Nanobody designs against a STAS/SEC14 domain-containing protein

The binder covers an N-terminal strand, the loop that follows it and one face of a nearby helix on the target, a STAS/SEC14 domain-containing protein from Hymenobacteraceae. This surface mixes lysines and glutamates with leucines and phenylalanines. All structures and binding outcomes here are computational estimates, and none has been measured.

Target sequence: MERKELKKFNGDLFFEVQRKAANSYIFTNWVGIQTLETILLGTNQVLDMLRKEPSTGILNSNRELIGPWDDGALYMGNKWVMELNTLGVIHFAHVLAPGIYGQRSFEKFFQLAQPYLQIEVFNSNEEAESWLLS

Starting nanobody (VHH): QWQLVESGGGLVQAGGSLRLSCTASGFILRDYADGWYRQTAGNEREWVALISRSGSTKYADSVKGRFTISRDNAKNTVYLQMNSLKPEDTAVYYCTAEISIVPYGVYIQYWGQGTPVTVSS

A model of the two together, with the target as the first chain:
Amino acid sequence: MERKELKKFNGDLFFEVQRKAANSYIFTNWVGIQTLETILLGTNQVLDMLRKEPSTGILNSNRELIGPWDDGALYMGNKWVMELNTLGVIHFAHVLAPGIYGQRSFEKFFQLAQPYLQIEVFNSNEEAESWLLS
Amino acid sequence: QWQLVESGGGLVQAGGSLRLSCTASGFILRDYADGWYRQTAGNEREWVALISRSGSTKYADSVKGRFTISRDNAKNTVYLQMNSLKPEDTAVYYCTAEISIVPYGVYIQYWGQGTPVTVSS
């Protein structure tokens, strides 16, 4: 279905997003080092998609994420998830980054985001999808 | 809802021709650079052709002289005319549209669902 990729001008992918499982959820994948700017660009694409056609689930994958994303985590936890909730998102499956700094950034996001969404954490995209489809 | 929808794929004998179409809804293709990619099983996607906003075209070496990309702005549709098809052209063909976000050094690339093309010997 609807699929978008965000790339830097050198061709490096940093974010991809796609509707999955007949729009049962939106898949997101963050690739490499993220800044507040790349996170704002990626999170805004998700909001744009939800405004056009809602979906109740998000699979947010950090499997390919490198390093911390603390400023992004604060933005996502304070603002983005409130918008997601308003647009009808209920379930948020997060797939952990392999590195400890990315996981610590997630903890900051998680503390802020809990009032807005039902959030579960996984080590793989397959487990996260199974939860979203259950 | 934003969509790119490919059509025109199918089975064709080597030496034959096909015309693929890609129609956009939810955005206007003339504001984008539009393109075609293809993917064979087990391989990464391979760029095939691009048409810029101004109408300039570029092609992968493997298809130059055989494939032609064009755009009909009135129909919001981009085409890939494929002539002199070879078995190695067998792939799923994907339509793309891309636009730069100038202040950030970033571009967004939209993808269709793909249309399969099989070229038999």

Numbering runs sequentially along each chain, without an antibody scheme. At the start, the binder's CDR3 loop and the framework just after it lie along the target strand. Binder G105, Y107, Q109 and W111 make backbone hydrogen bonds with target F9, K7, E5 and R3, respectively. Every change is made in the binder, on top of the best design so far, called the baseline.

Binding with I108N is predicted to worsen sharply. I108 rests against target K4 and L6, whereas the variant has no reliable bound pose. A polar amide is probably a poor partner for leucine and the hydrocarbon stem of lysine. The baseline stays.

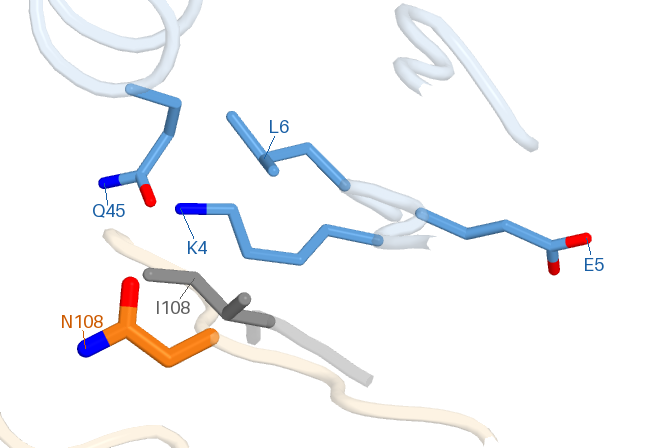
I108N laid onto the baseline pose near target K4, E5, L6 and Q45, with the old side chain gray, the new one orange and target residues blue. These views use one predicted model apiece and draw its polar contacts as dashes; the text follows the consensus of the predictions, so the two can differ.

Think of I101W, G105Y and Y107L as a predicted downgrade to binding. In the baseline, I101 grazes target L41, G105 bonds to the backbone of target F9, and Y107 lies across target K7, K8 and F9. The variant cannot be placed with confidence. Added bulk or the loss of the ring at 107 could be responsible.

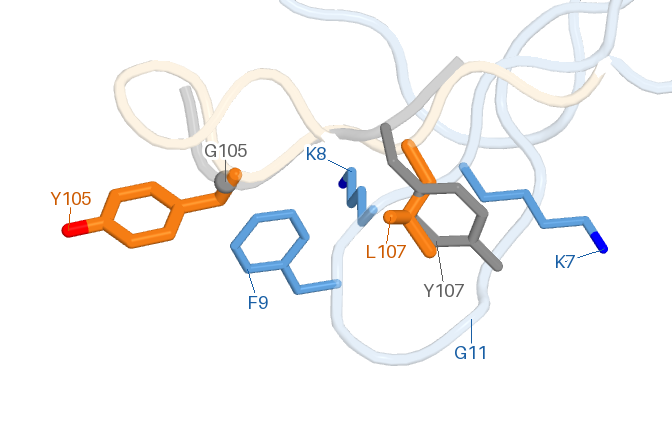
Y107L and G105Y near target K7, K8, F9 and G11.

If the binder takes on G105S, V106G and Y107G, its predicted engagement with the target is severely impaired. V106 normally sits against target F14 and L41. The glycines remove this side chain and the Y107 ring while making the backbone more flexible, which may explain why no clear pose emerges.

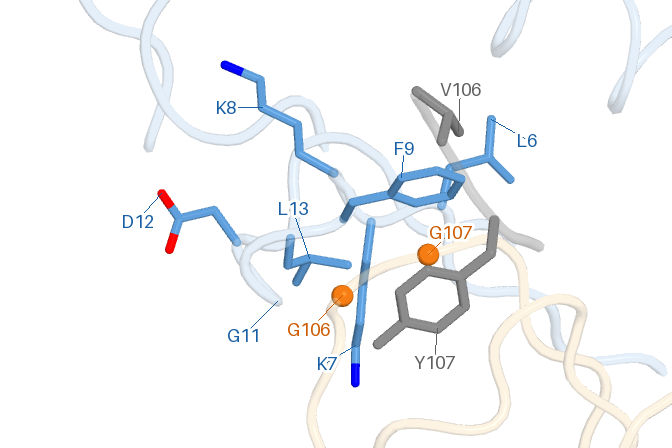
Y107G and V106G on the baseline pose, near target L6, K7, K8 and F9.

Under Y104R, Y107M and Q109L, the interface is expected to become much weaker. Y104 contacts target E37 and L41, and Q109 hydrogen-bonds to target K7. Leucine cannot make a side-chain hydrogen bond, and both tyrosine rings go with it. With the new pose uncertain, these losses cannot be separated.

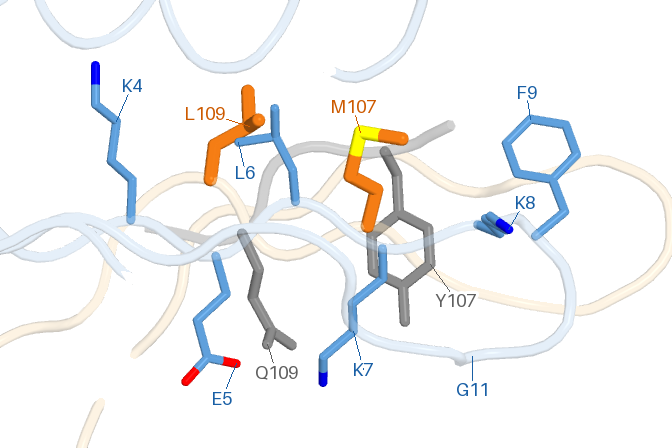
Y107M and Q109L on the baseline pose, along target K4 to F9.

When you put E98S, G105P and Q109R into the binder, predicted affinity rises. P105 keeps the backbone bond to target F9 and adds packing against it, while binder I101 settles onto target L41. Position 98 has no stable target contact before or after. R109 keeps the backbone bond to target E5 but trades the hydrogen bond to target K7 for a close approach of positive charges, and binder R45 loses its salt bridge to target E5. Better packing may outweigh these costs, though no single change can take the credit. All three enter the baseline.

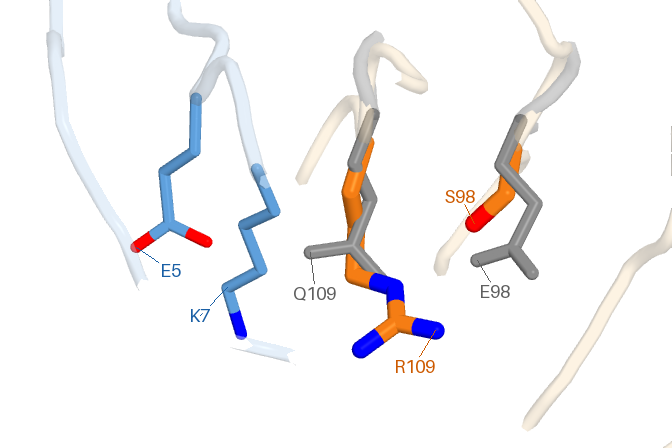
Q109R and E98S, with target E5 and K7.

With V106N, I108P and R109E on the binder, computed affinity falls far below the baseline. Glutamate could in principle suit target K7, but the design gives up the branched hydrophobic side chains that meet target L6, F14 and L41. Proline may also distort the paired strand. No dependable pose is found.

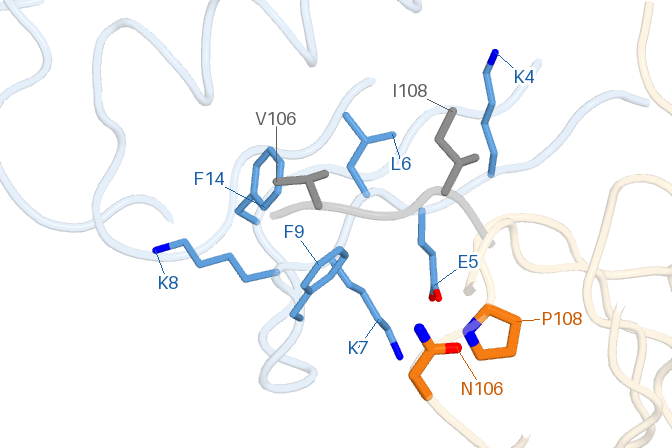
V106N and I108P on the baseline pose, near target K4, L6 and F14.

Binding with P105E and Y107S is predicted to worsen greatly. Both original rings touch target F9, and Y107 also covers target K7 and K8. The variant's placement is unresolved, but the polar replacements probably cannot supply the same packing.

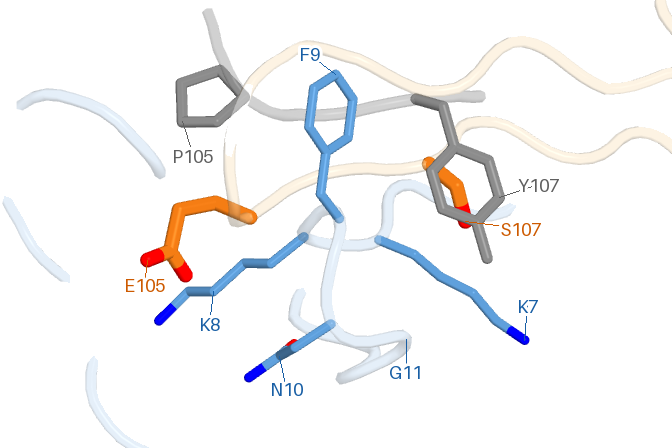
Y107S and P105E on the baseline pose, along target K7 to G11.

Think of P105S alone as a downgrade to modelled binding. Like proline, serine bonds through its backbone to target F9 and rests against it, so the contacts do not explain the drop. Proline's rigidity may help this particular version of the loop. P105 stays.

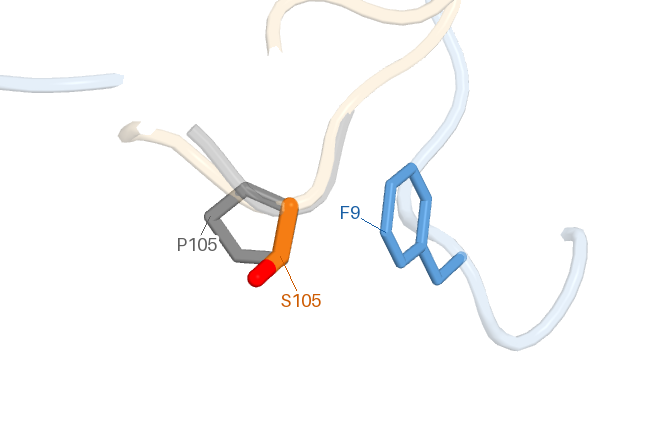
P105S beside target F9.

If the binder takes on Y104F, P105Y and Y107S, its engagement is expected to be badly impaired. Position 104 loses its hydroxyl near target E37, position 105 grows beside target F9, and position 107 loses the ring covering target K7 and K8. There is no trustworthy pose to show which matters most.

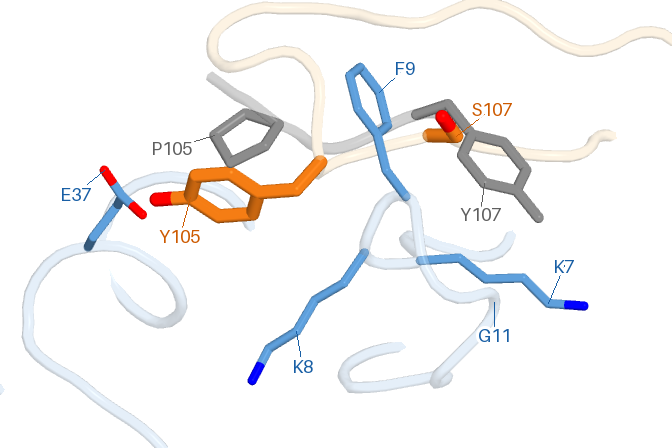
Y107S and P105Y on the baseline pose, near target K7, K8, F9 and E37.

Under S100R, Y104G and I108W, the modelled interface becomes much weaker. In the baseline, S100 meets target F9, Y104 meets target E37 and L41, and I108 meets target K4 and L6. Arginine and tryptophan may crowd their sites while glycine vacates another, but the bound arrangement is uncertain.

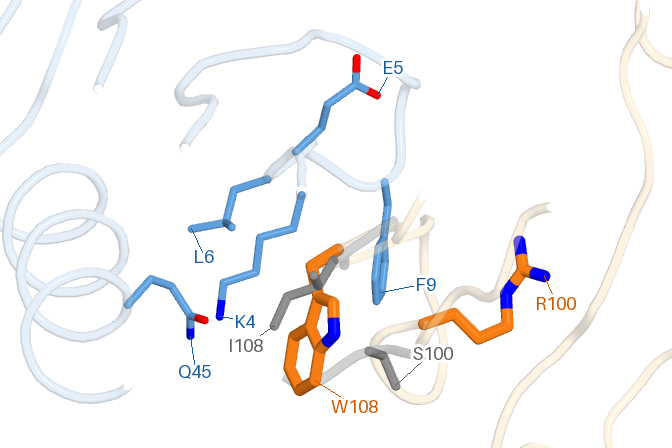
I108W and S100R on the baseline pose, near target K4, L6, F9 and Q45.

When you put only Y104G into the binder, predicted affinity falls steeply. The ring that lies against target E37 and L41 is gone, and no convincing pose remains. This baseline appears to depend on the tyrosine, either for contact with the helix or for loop shape.

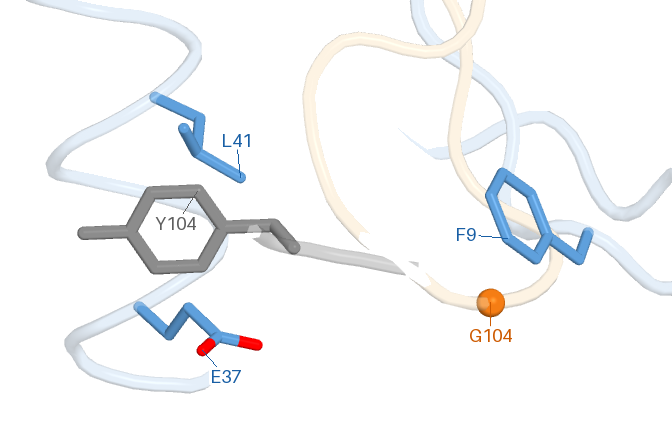
Y104G on the baseline pose, near target F9, E37 and L41.

With Y104G and R109Q on the binder, computed affinity increases relative to the baseline. G104 only brushes target F9. Q109, however, regains its hydrogen bond to target K7, and the salt bridge between binder R45 and target E5 returns. This design differs from the previous one only at 109, so glutamine accounts for the rescue, plausibly by replacing charge repulsion with a favorable polar contact. Both changes are carried forward, making the baseline the starting sequence with E98S, Y104G and G105P.

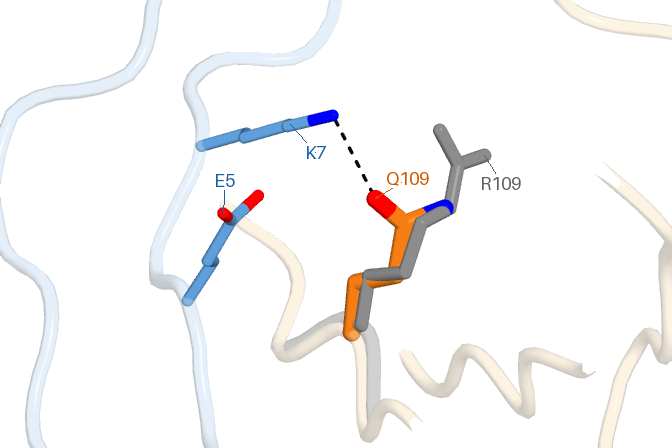
R109Q beside target E5 and K7.

Binding with P105S on this baseline is predicted to improve. S105 keeps the backbone bond to target F9 but gives up the packing there, while binder V102 comes to rest on target L41. The same change is unfavorable alongside Y104 and R109, so its value depends on its neighbors. With G104 and Q109 present, a looser loop may let V102 reach the helix. S105 joins the baseline.

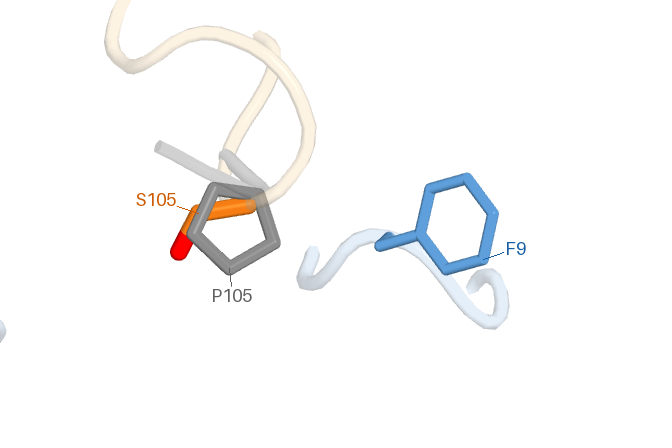
P105S next to target F9.

Think of I101Y, G104V and Y107Q as a large predicted downgrade. I101 only skims target L6 and L41, and G104 skims target F9, but light contact need not mean there is room for bigger side chains. The Y107 ring on target K7 and K8 is also lost. The pose is unresolved, and either effect could contribute.

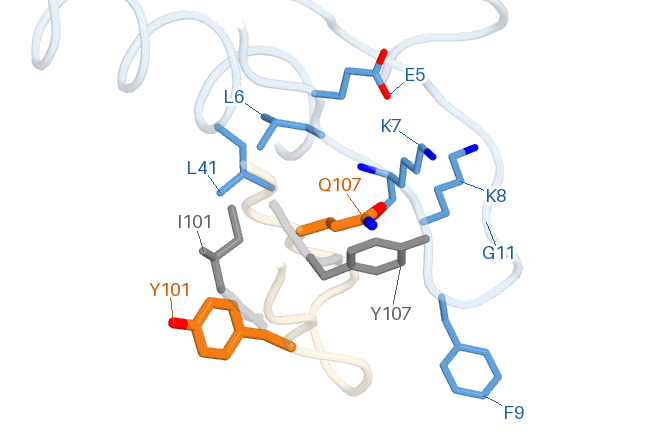
Y107Q and I101Y on the baseline pose, near target L6, K7, K8, F9 and L41.

If the binder takes on Y107V, its engagement is expected to be impaired. Valine preserves the backbone bond to target K7 but no longer lies against target K7 and K8. This isolates the side chain's contribution, and suggests that a broad ring covers the lysine stems in a way that a short hydrophobic group cannot. Y107 stays.

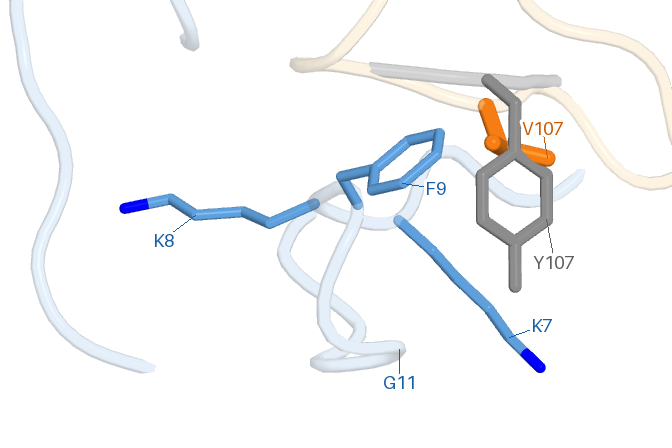
Y107V near target K7, K8, F9 and G11.

Under G104L, S105E and Y107S, the interface is predicted to become far weaker. The backbone bonds at 105 and 107 survive, L104 reaches target L41, and binder E105 and S100 both touch target F9. Against that, position 107 loses its packing on the target lysines, and binder V102 leaves target L41. The new contacts apparently do not make up for the old ones.

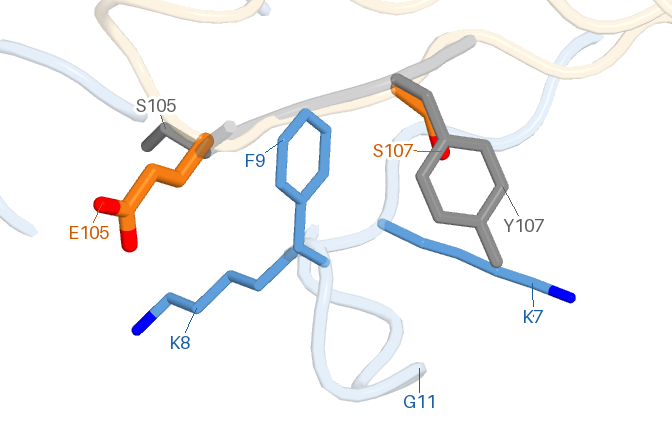
Y107S and S105E near target K7, K8, F9 and G11.

When you put I101M, V106F and Y107M into the binder, modelled affinity drops sharply. All the replacements are hydrophobic, yet the variant has no well-defined pose. Phenylalanine may be too large for the V106 site on target F14 and L41, and methionine may cover target K7 and K8 less well than tyrosine.

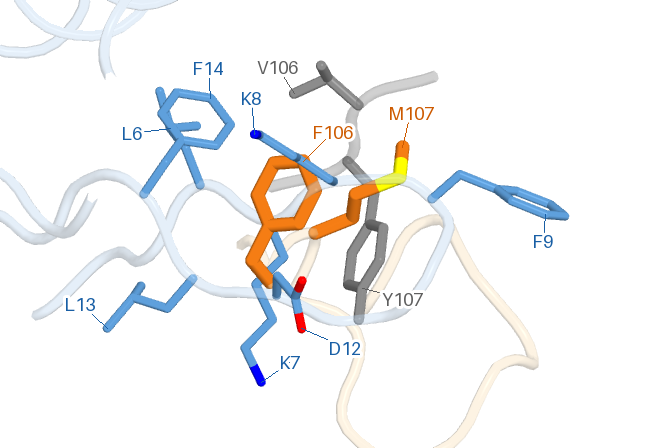
Y107M and V106F on the baseline pose, near target L6, K7, K8 and F14.

With I108D on the binder, predicted affinity is greatly decreased relative to the baseline. I108 fits against target K4, L6 and Q45, while the aspartate variant cannot be placed reliably. As with asparagine, the likely cost is a polar group where hydrophobic packing is needed, even with a lysine nearby. The baseline is unchanged.

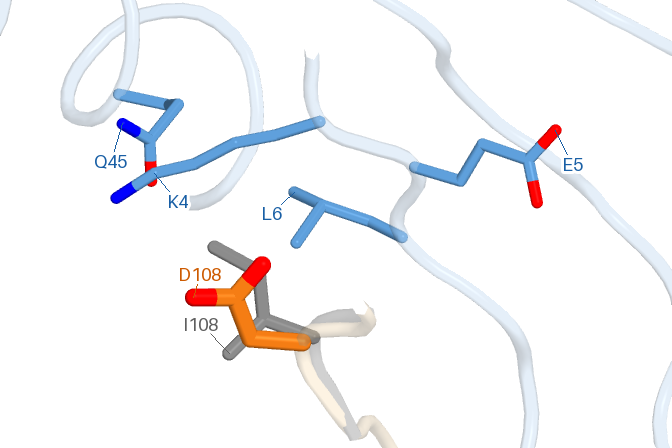
I108D on the baseline pose, near target K4, E5, L6 and Q45.

The best design overall carries E98S, Y104G and G105S relative to the start. It is predicted to bind far better than the starting nanobody, and its interface is modelled with confidence.

Final sequence: QWQLVESGGGLVQAGGSLRLSCTASGFILRDYADGWYRQTAGNEREWVALISRSGSTKYADSVKGRFTISRDNAKNTVYLQMNSLKPEDTAVYYCTASISIVPGSVYIQYWGQGTPVTVSS

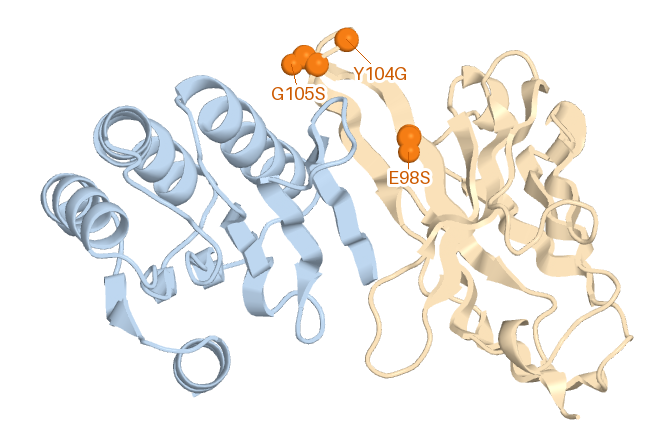
The whole final complex, with the target pale blue, the binder pale orange and side chains that differ from the start as orange spheres.

The predictions favor a binder that pairs with the target's N-terminal strand and adjoining loop through the backbones of positions 105, 107, 109 and 111. The framework extends this contact: binder W2 meets target E2 and R3, W111 lies on target R3 and E5, Q113 touches target M1, and binder R45 forms a salt bridge with target E5.

Within CDR3, they favor branched hydrophobic side chains, with V106 on target F14 and L41 and I108 on target K4, L6 and Q45. They also favor the aromatic Y107 across target K7 and K8, and the neutral, hydrogen-bonding Q109 beside target K7. With Q109 in place, small G104 and S105 suit the loop, and binder V102 covers target L41. The effect of E98S is never isolated. The changes to avoid, by these predictions, are short polar or acidic residues at 108, loss of the ring at 107, and arginine at 109 together with glycine at 104. Every design that replaces V106 also fares poorly, though always in the company of other changes.